# Editing a nanobody against a bacterial DNA-binding protein

The starting design is a nanobody that lays its three binding loops, the CDRs, and part of its framework against a largely helical surface of a bacterial DNA-binding protein.

Target sequence: MSDDDQEQTRKDFGDAVNMTAATLEKWLGTDESKEVGDKQSGESTGHASGRRIVSLLRKKRDDLTDDDLKHMRKVVGYVHRHLAQRPGGDVEDSRWRYSLMNWGHDPLEK

Starting nanobody: EVQLVESGGGLVQPGGSLTLSCAASGFHMVIAVLAWYRQAPGKKRELVAGVLMDPGAFYMDSVKGRFTISRDNAKNSVYLQMNSLRAEDTAVYYCAAQANAGNQKWYWGQGTLVTVSS

Co-folded model of the target and the binder:
């Protein structure tokens, strides 16, 4: 991955993830976070991604691996795709919002 | 200044096809999502299809298999190929762009009318 591609990935990730590592980690401990998503193999994919995002937020820029950058790209894609599919009505307690929060984005934050 | 300009709308018979085009200009940052929404009279605007910077198209269920979205990043353009058109597809179609999720800002075109009628 070129230096320009890596820089763009980090910028996009920072824009997509609007929760702090501490806030996300606290969210991931809630029942609401654990109940959303596919649970066929125990922990949902979104919940597992959330834990990895906490780790990424705590890494120094120079310590990011190629696998870390690939996951950041996946996070950016997930957030953008799901924001485009915002449901009608009140979203505060929606599976849409909770799924996004597992990926580090609270659509009700500024 | 950011601009999205739609074209390709018109009158078409049921079962017919149309290609919608949207040219995006004035963006000085990467466009994360290009999408088509539509709004029929008396209804809320709804997502039809979207495409991400990384290859990935997504569609509402009712158009899957009939509509295809594509993106030409060199031209900052997005296209919607609409096949097997039905009366229920009649709407004003809007091109939309999201630059990044951090500011949650969407940019909208003025729309192009698609009418599916005998």
């Amino acid at each position: 991955m070129s230096d320009d591609d890596q820089e763009q990935t980090r910028k996009d990730f920072g824009d997509a993830v609007n929760m702090t590592a501490a806030t996300l980690e606290k969210w991931l401990g809630t029942d609401e976070s654990k109940e959303v998503g596919d649970k066929q193999s125990g922990e949902s994919t979104g919940h597992a991604s959330g834990r990895r995002i906490v780790s990424l937020l705590r890494k120094k820029r120079d310590d990011l691996t190629d696998d870390d950058l690939k996951h950041m790209r996946k996070v950016v894609g997930y957030v953008h795709r799901h924001l485009a599919q915002r449901p009608g009505g009140d979203v505060e307690d929606s599976r849409w919002r909770y799924s996004l929060m597992n990926w580090g984005h609270d659509p009700l934050e500024k | 200044e950011v601009q999205l300009v739609e074209s390709g709308g018109g009158l078409v018979q049921p079962g017919g096809s149309l290609t919608l085009s949207c040219a995006a200009s004035g963006f000085h940052m990467v466009i994360a999502v290009l999408a088509w929404y539509r709004q029929a009279p008396g209804k809320k605007r709804e997502l039809v299809a979207g495409v991400l910077m990384d290859p990935g198209a997504f569609y509402m269920d009712s158009v899957k298999g009939r509509f295809t979205i594509s993106r030409d990043n060199a031209k900052n353009s997005v296209y919607l190929q609409m096949n097997s058109l039905r009366a229920e597809d009649t709407a004003v179609y809007y091109c939309a762009a999201q630059a990044n999720a951090g500011n949650q800002k969407w940019y909208w075109g003025q729309g192009t009318l698609v009418t599916v009628s005998s």

Numbering runs sequentially along each chain and follows no antibody convention. In CDR1, A32 and V33 rest on target H80. In CDR2, L52 meets target G77, D54 pairs with target R73, and F58 covers target R81 and A84. CDR3 sets A101 against target A16 and H80, Q104 against target P107, and W106 against target A84. From the framework, Y37 hydrogen-bonds to the backbone of target A84, and L47 touches target Q85.

All structures, and all verdicts on whether an edit strengthens, weakens or maintains binding, are computed rather than measured. Each round edits the best design so far, called the incumbent.

## Round 1: M53R+N103R

Arginine replaces M53 in CDR2 and N103 in CDR3, neither of which has a lasting target contact. In the predictions, this variant looks like a better binder than the starting design, and it becomes the incumbent.

R53 forms a salt bridge with target D12, while R103 finds no stable partner and binder A101 loses its backbone hydrogen bond to target H80. The new charge pair is a plausible cause, although neither edit is tested alone.

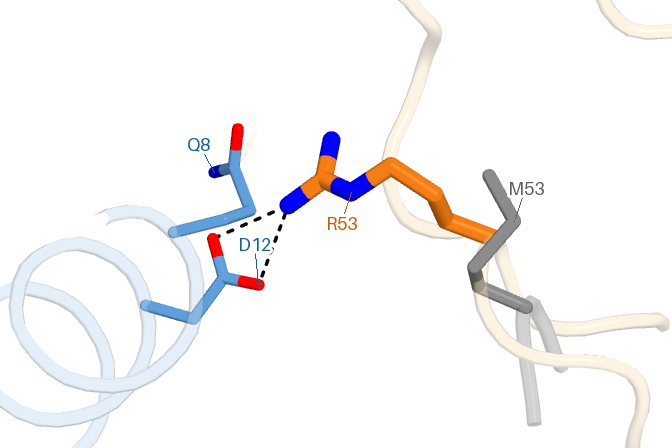
M53R beside target Q8 and D12, with the old side chain gray, the new one orange and target residues blue. Only one of the repeated predictions is pictured each time, with dashes for its possible hydrogen bonds; the description keeps to bonds found in a majority of the models.

## Round 2: Q98L

Q98 in CDR3, which only grazes target H80 and L83, becomes leucine. I'd call Q98L a big winner for predicted binding, and it is carried forward.

L98 settles against target L83. A nonpolar side chain probably suits this neighbor better than an amide, which is costly to shield from water without a hydrogen-bond partner.

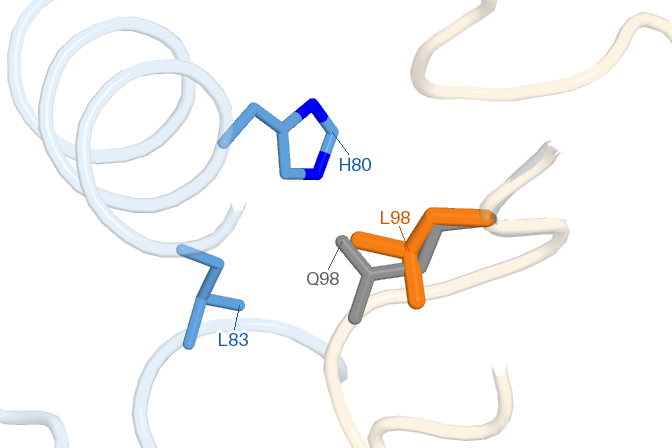
Q98L with target H80 and L83.

## Round 3: N100V+G102N

In CDR3, N100 lies against target D15, and the backbone of G102 hydrogen-bonds to the same residue. With valine and asparagine in their places, the variant is expected to bind far less avidly than the incumbent, which stays.

V100 merely brushes target D15 and H80, N102 disengages, and binder A101 and Q104 lose packing too. Glycine may allow a loop shape that asparagine disfavors, but either edit could be responsible.

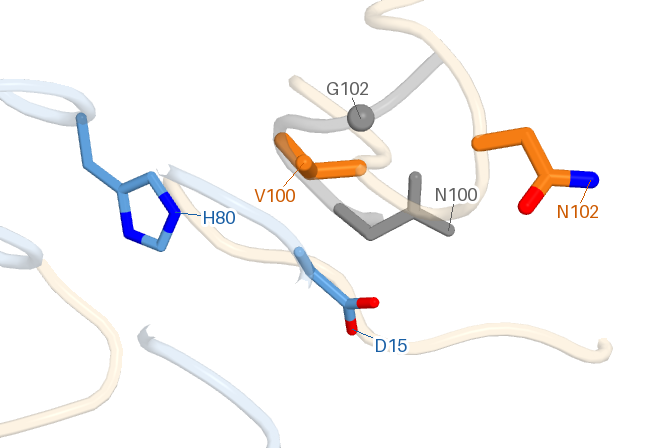
N100V+G102N with target D15 and H80.

## Round 4: L52W+W106I

L52 in CDR2, now resting on target H80, becomes tryptophan, while W106 in CDR3, on target A84, becomes isoleucine. As modelled, the variant looks like a much worse binder than the incumbent and is dropped.

W52 spreads over target R73, V76 and G77, but I106 loses touch with the target. The backbone-to-backbone bond from binder G102 to target D15 also goes. New packing in CDR2 apparently cannot make up for a loosened CDR3.

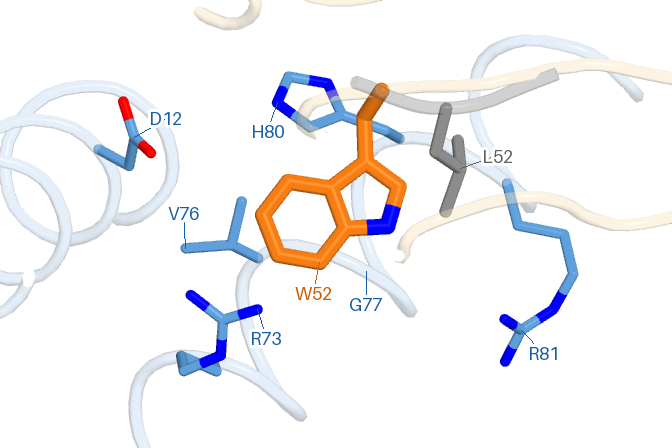
L52W with target R73, V76, G77 and H80.

## Round 5: A32V+D54L

Valine replaces A32 in CDR1, which skims target H80, and leucine replaces D54 in CDR2, the salt-bridge partner of target R73. I'd call the pair neutral for predicted binding, and the incumbent stands.

V32 sits more closely on target H80, and L54 leans on target R73. Added packing may offset the lost charge pair, or neither change may matter much.

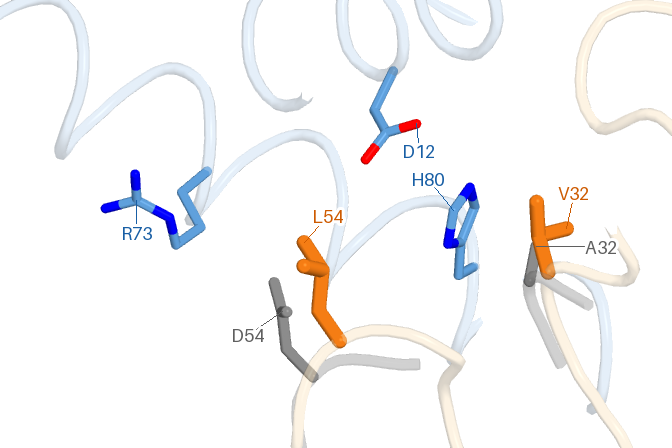
A32V+D54L with target D12, R73 and H80.

## Round 6: R53I+D54N

CDR2 residues R53 and D54, salt-bridged to target D12 and R73 respectively, become isoleucine and asparagine. The variant is predicted to bind less avidly than the incumbent and is set aside.

I53 holds no contact, and N54 only just reaches target D12 and R73. Since round 5 tolerates losing the charge at 54, the loss of R53 is the likelier cause, though it is not isolated.

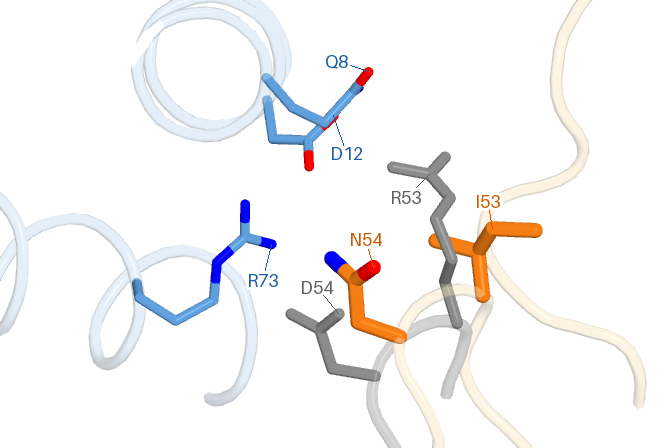
R53I+D54N with target Q8, D12 and R73.

## Round 7: N100I+A101Y

In CDR3, isoleucine replaces N100, which touches target D15. Tyrosine replaces A101, which rests on target A16 and bonds through its backbone to target D15. By computation, the variant looks like a worse binder than the incumbent and is not kept.

I100 still meets target D15, but Y101 has no stable contact, and binder G102 loses its bond to the D15 backbone. The new side chains may keep the loop from lying close.

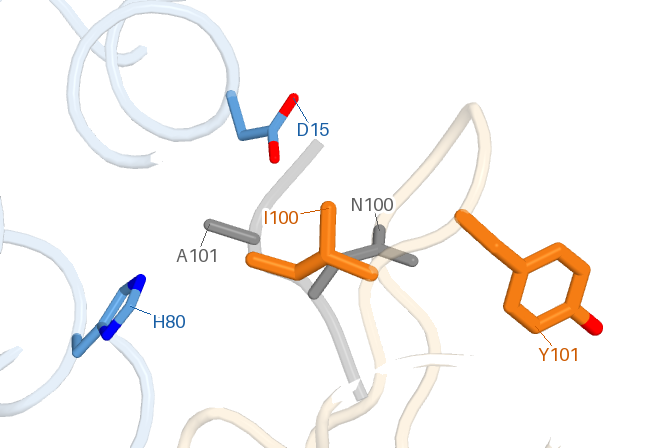
N100I+A101Y with target D15 and H80, the old binder overlaid on the new pose.

## Round 8: L52T+Q104N

Threonine replaces L52 in CDR2, beside target H80. Asparagine replaces Q104 in CDR3, which hydrogen-bonds to target H105 and lies against it and P107. I'd call L52T+Q104N neutral for modelled binding, so the incumbent remains.

T52 keeps the contact with target H80, and N104 bonds to the backbone of target P107. Binder G102 again loses its bond to the target D15 backbone, so that loss need not be decisive.

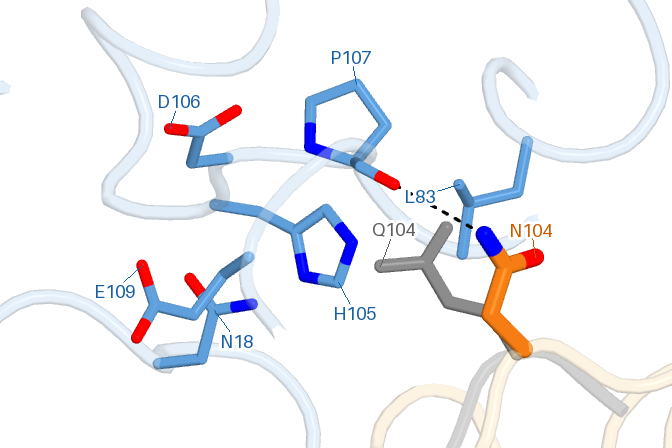
Q104N with target N18, L83, H105 and P107.

## Round 9: F58S

F58 in CDR2, whose ring covers target R81 and A84, becomes serine. The variant is expected to bind far less avidly than the incumbent and is discarded.

It cannot be placed reliably on the target, so its contacts are unknown. Serine presumably cannot replace the broad nonpolar face that the ring offers to an arginine stalk and an alanine methyl group.

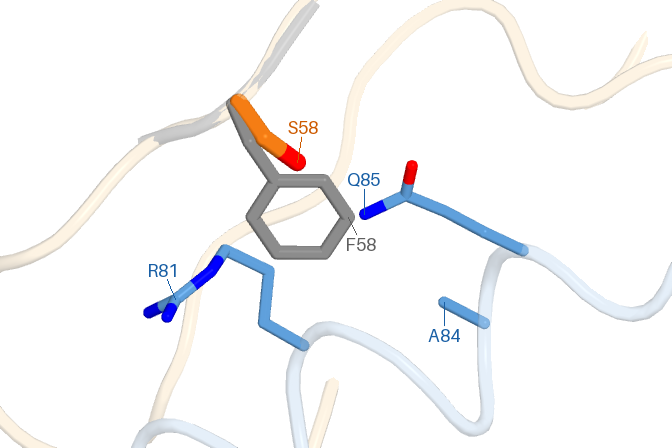
F58S overlaid on the earlier design's pose, with target R81, A84 and Q85.

## Round 10: V33I

V33 in CDR1, seated on target H80, grows by one carbon to isoleucine. In the predictions, V33I looks like a worse binder than the incumbent, which is retained.

I33 still rests on target H80, so the contacts do not explain the decline. Space here may be tight.

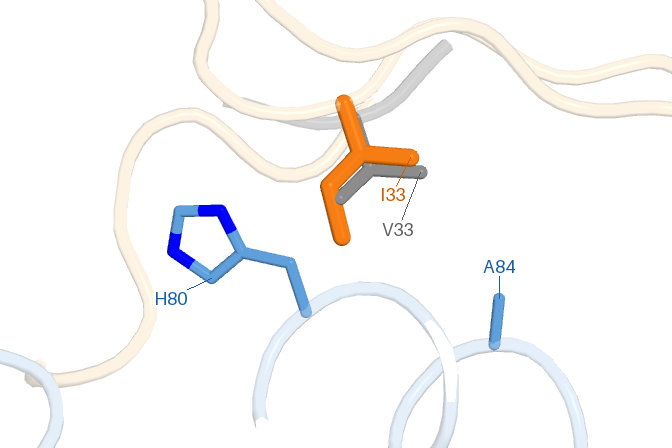
V33I with target H80 and A84.

## Round 11: V33Y

The same binder valine, against target H80, now becomes tyrosine. I'd call V33Y a heavy loser for predicted binding, and it is not adopted.

No dependable binding arrangement emerges. Aromatic rings can stack with histidine, but this one may be too large for the available room.

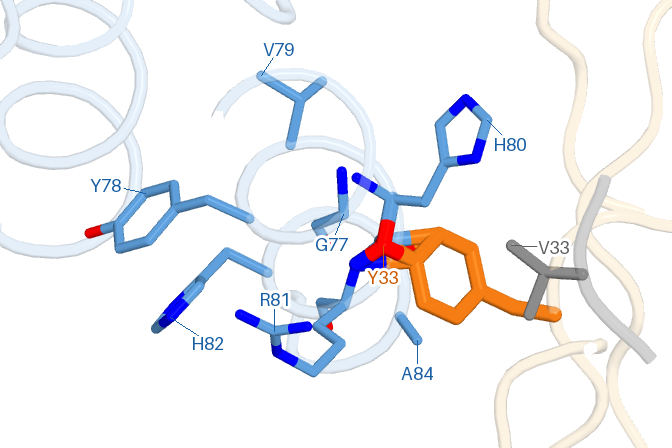
V33Y with target G77, H80, R81 and A84.

## Round 12: F58W

Tryptophan replaces F58 in CDR2, over target R81 and A84. The variant is predicted to bind less avidly than the incumbent, so phenylalanine stays.

W58 covers the same residues, but framework L47 parts from target Q85. Taken with F58S, this suggests that the site favors a ring, provided it is small enough to leave nearby packing intact.

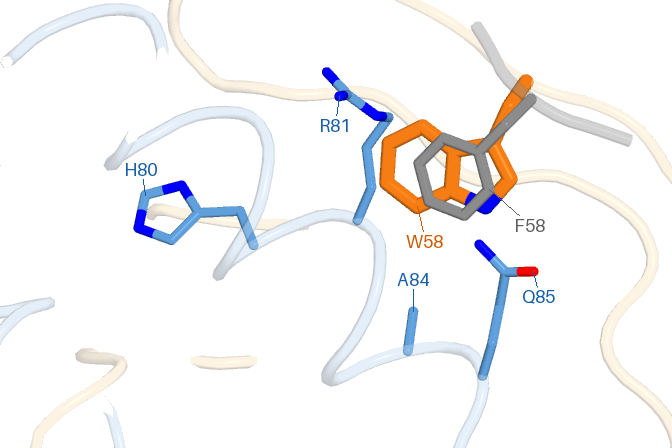
F58W with target H80, R81, A84 and Q85.

## Round 13: A101Y

A101 in CDR3, touching target A16 and backbone-bonded to target D15, becomes tyrosine with no accompanying edit. As modelled, the variant looks like a far worse binder than the incumbent and is dropped.

The nanobody shifts on the target, and Y101 finds no lasting partner. Binder L98, G102 and Q104 lose contacts with target L83, D15 and P107 respectively. The bulky ring probably unseats much of CDR3.

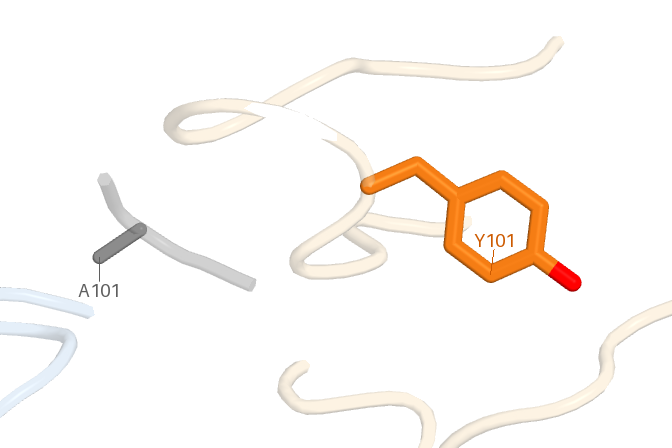
A101Y with the old binder overlaid on the new pose and no target residue near enough to draw.

## Round 14: V33T

Threonine replaces V33 in CDR1, where it lies against target H80. I'd call V33T a winner for predicted binding, and it joins the incumbent.

T33 keeps the packing and adds a hydrogen bond to target H80. Binder L98 and A101 trade target L83 and A16 for H80, and binder R53 gains contact with target Q8. Threonine probably succeeds by offering the histidine a hydroxyl while staying close to valine's size, unlike isoleucine or tyrosine.

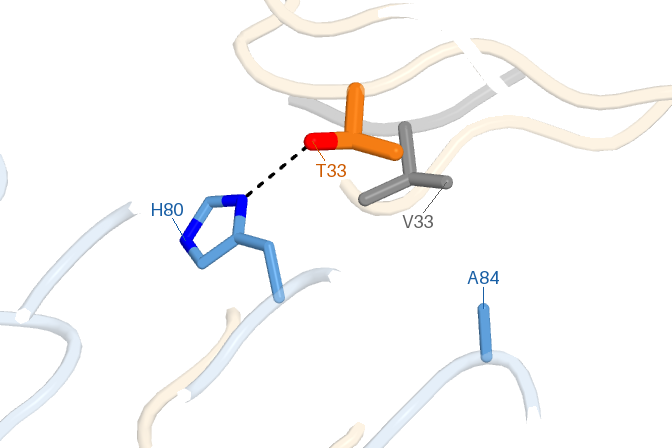
V33T with target H80 and A84.

## Round 15: A101Y

In the new incumbent, A101 of CDR3 rests on target H80 and still bonds to target D15. With tyrosine here, the variant is expected to bind far less avidly, and alanine is retained.

This time Y101 does lie against target D15 and H80. However, binder G102 loses its hydrogen bonds to target D15 and N18, and binder D54 comes near the like-charged target D12. The ring seems to fit only at the expense of the loop's backbone bonds.

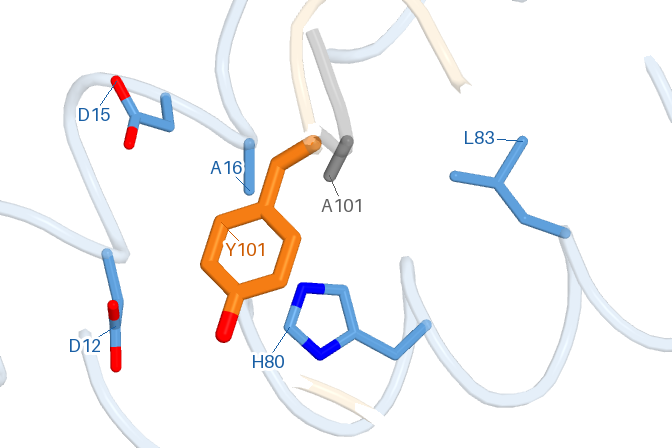
A101Y with target D12, D15, A16 and H80.

## Round 16: N100L

N100 in CDR3, now only lightly touching target D15, becomes leucine. By computation, N100L looks like a much worse binder than the incumbent and is rejected.

L100 nestles among target D15, A16, H80 and L83, but binder A101 and G102 each lose a backbone hydrogen bond to D15. The extra packing probably displaces more valuable polar contacts, in keeping with the disturbed loop in the valine and isoleucine variants.

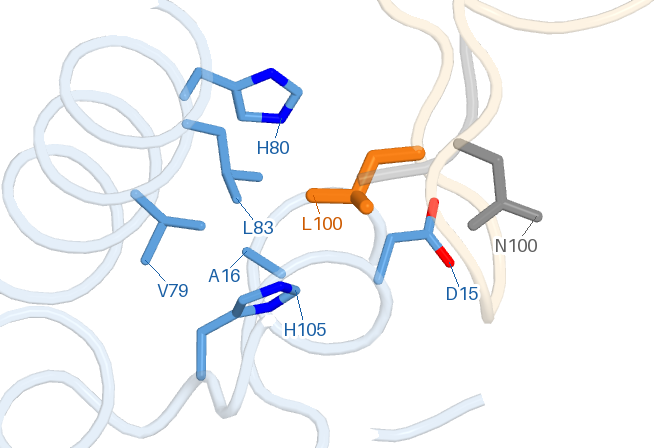
N100L with target D15, A16, H80 and L83.

## The resulting design: V33T+M53R+Q98L+N103R

The best design comes from round 14. Its interface is modelled with confidence, and it is predicted to bind far better than the start.

Final nanobody: EVQLVESGGGLVQPGGSLTLSCAASGFHMVIATLAWYRQAPGKKRELVAGVLRDPGAFYMDSVKGRFTISRDNAKNSVYLQMNSLRAEDTAVYYCAALANAGRQKWYWGQGTLVTVSS

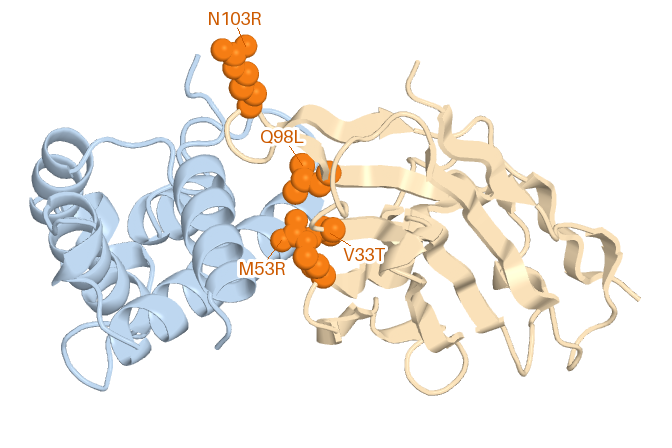
The whole final complex, with the target pale blue, the binder pale orange and side chains that differ from the start as orange spheres.

## What this target wants from a binder

The predictions favor a close fit around target H80, made by binder T33, L52, L98 and A101. Position 33 does best with a compact hydrogen-bonding side chain, and 98 with nonpolar leucine. Over target R81 and A84, phenylalanine is preferred at binder position 58, with Y37, L47 and W106 also meeting A84.

Near target D12, the predictions favor designs with arginine at binder position 53, though the evidence comes from paired edits. Along target D15 and N18, they favor keeping binder N100, A101 and G102, which appear to let the CDR3 backbone approach and hydrogen-bond. Binder positions 32, 52, 54 and 104 tolerate some change, at least in the pairs tried.

The edits to avoid, by these predictions, are larger side chains at 33, tyrosine at 101, hydrophobic replacements at 100, and either serine or tryptophan at 58. Added packing is a poor trade when it pulls the CDR3 backbone away from its partners.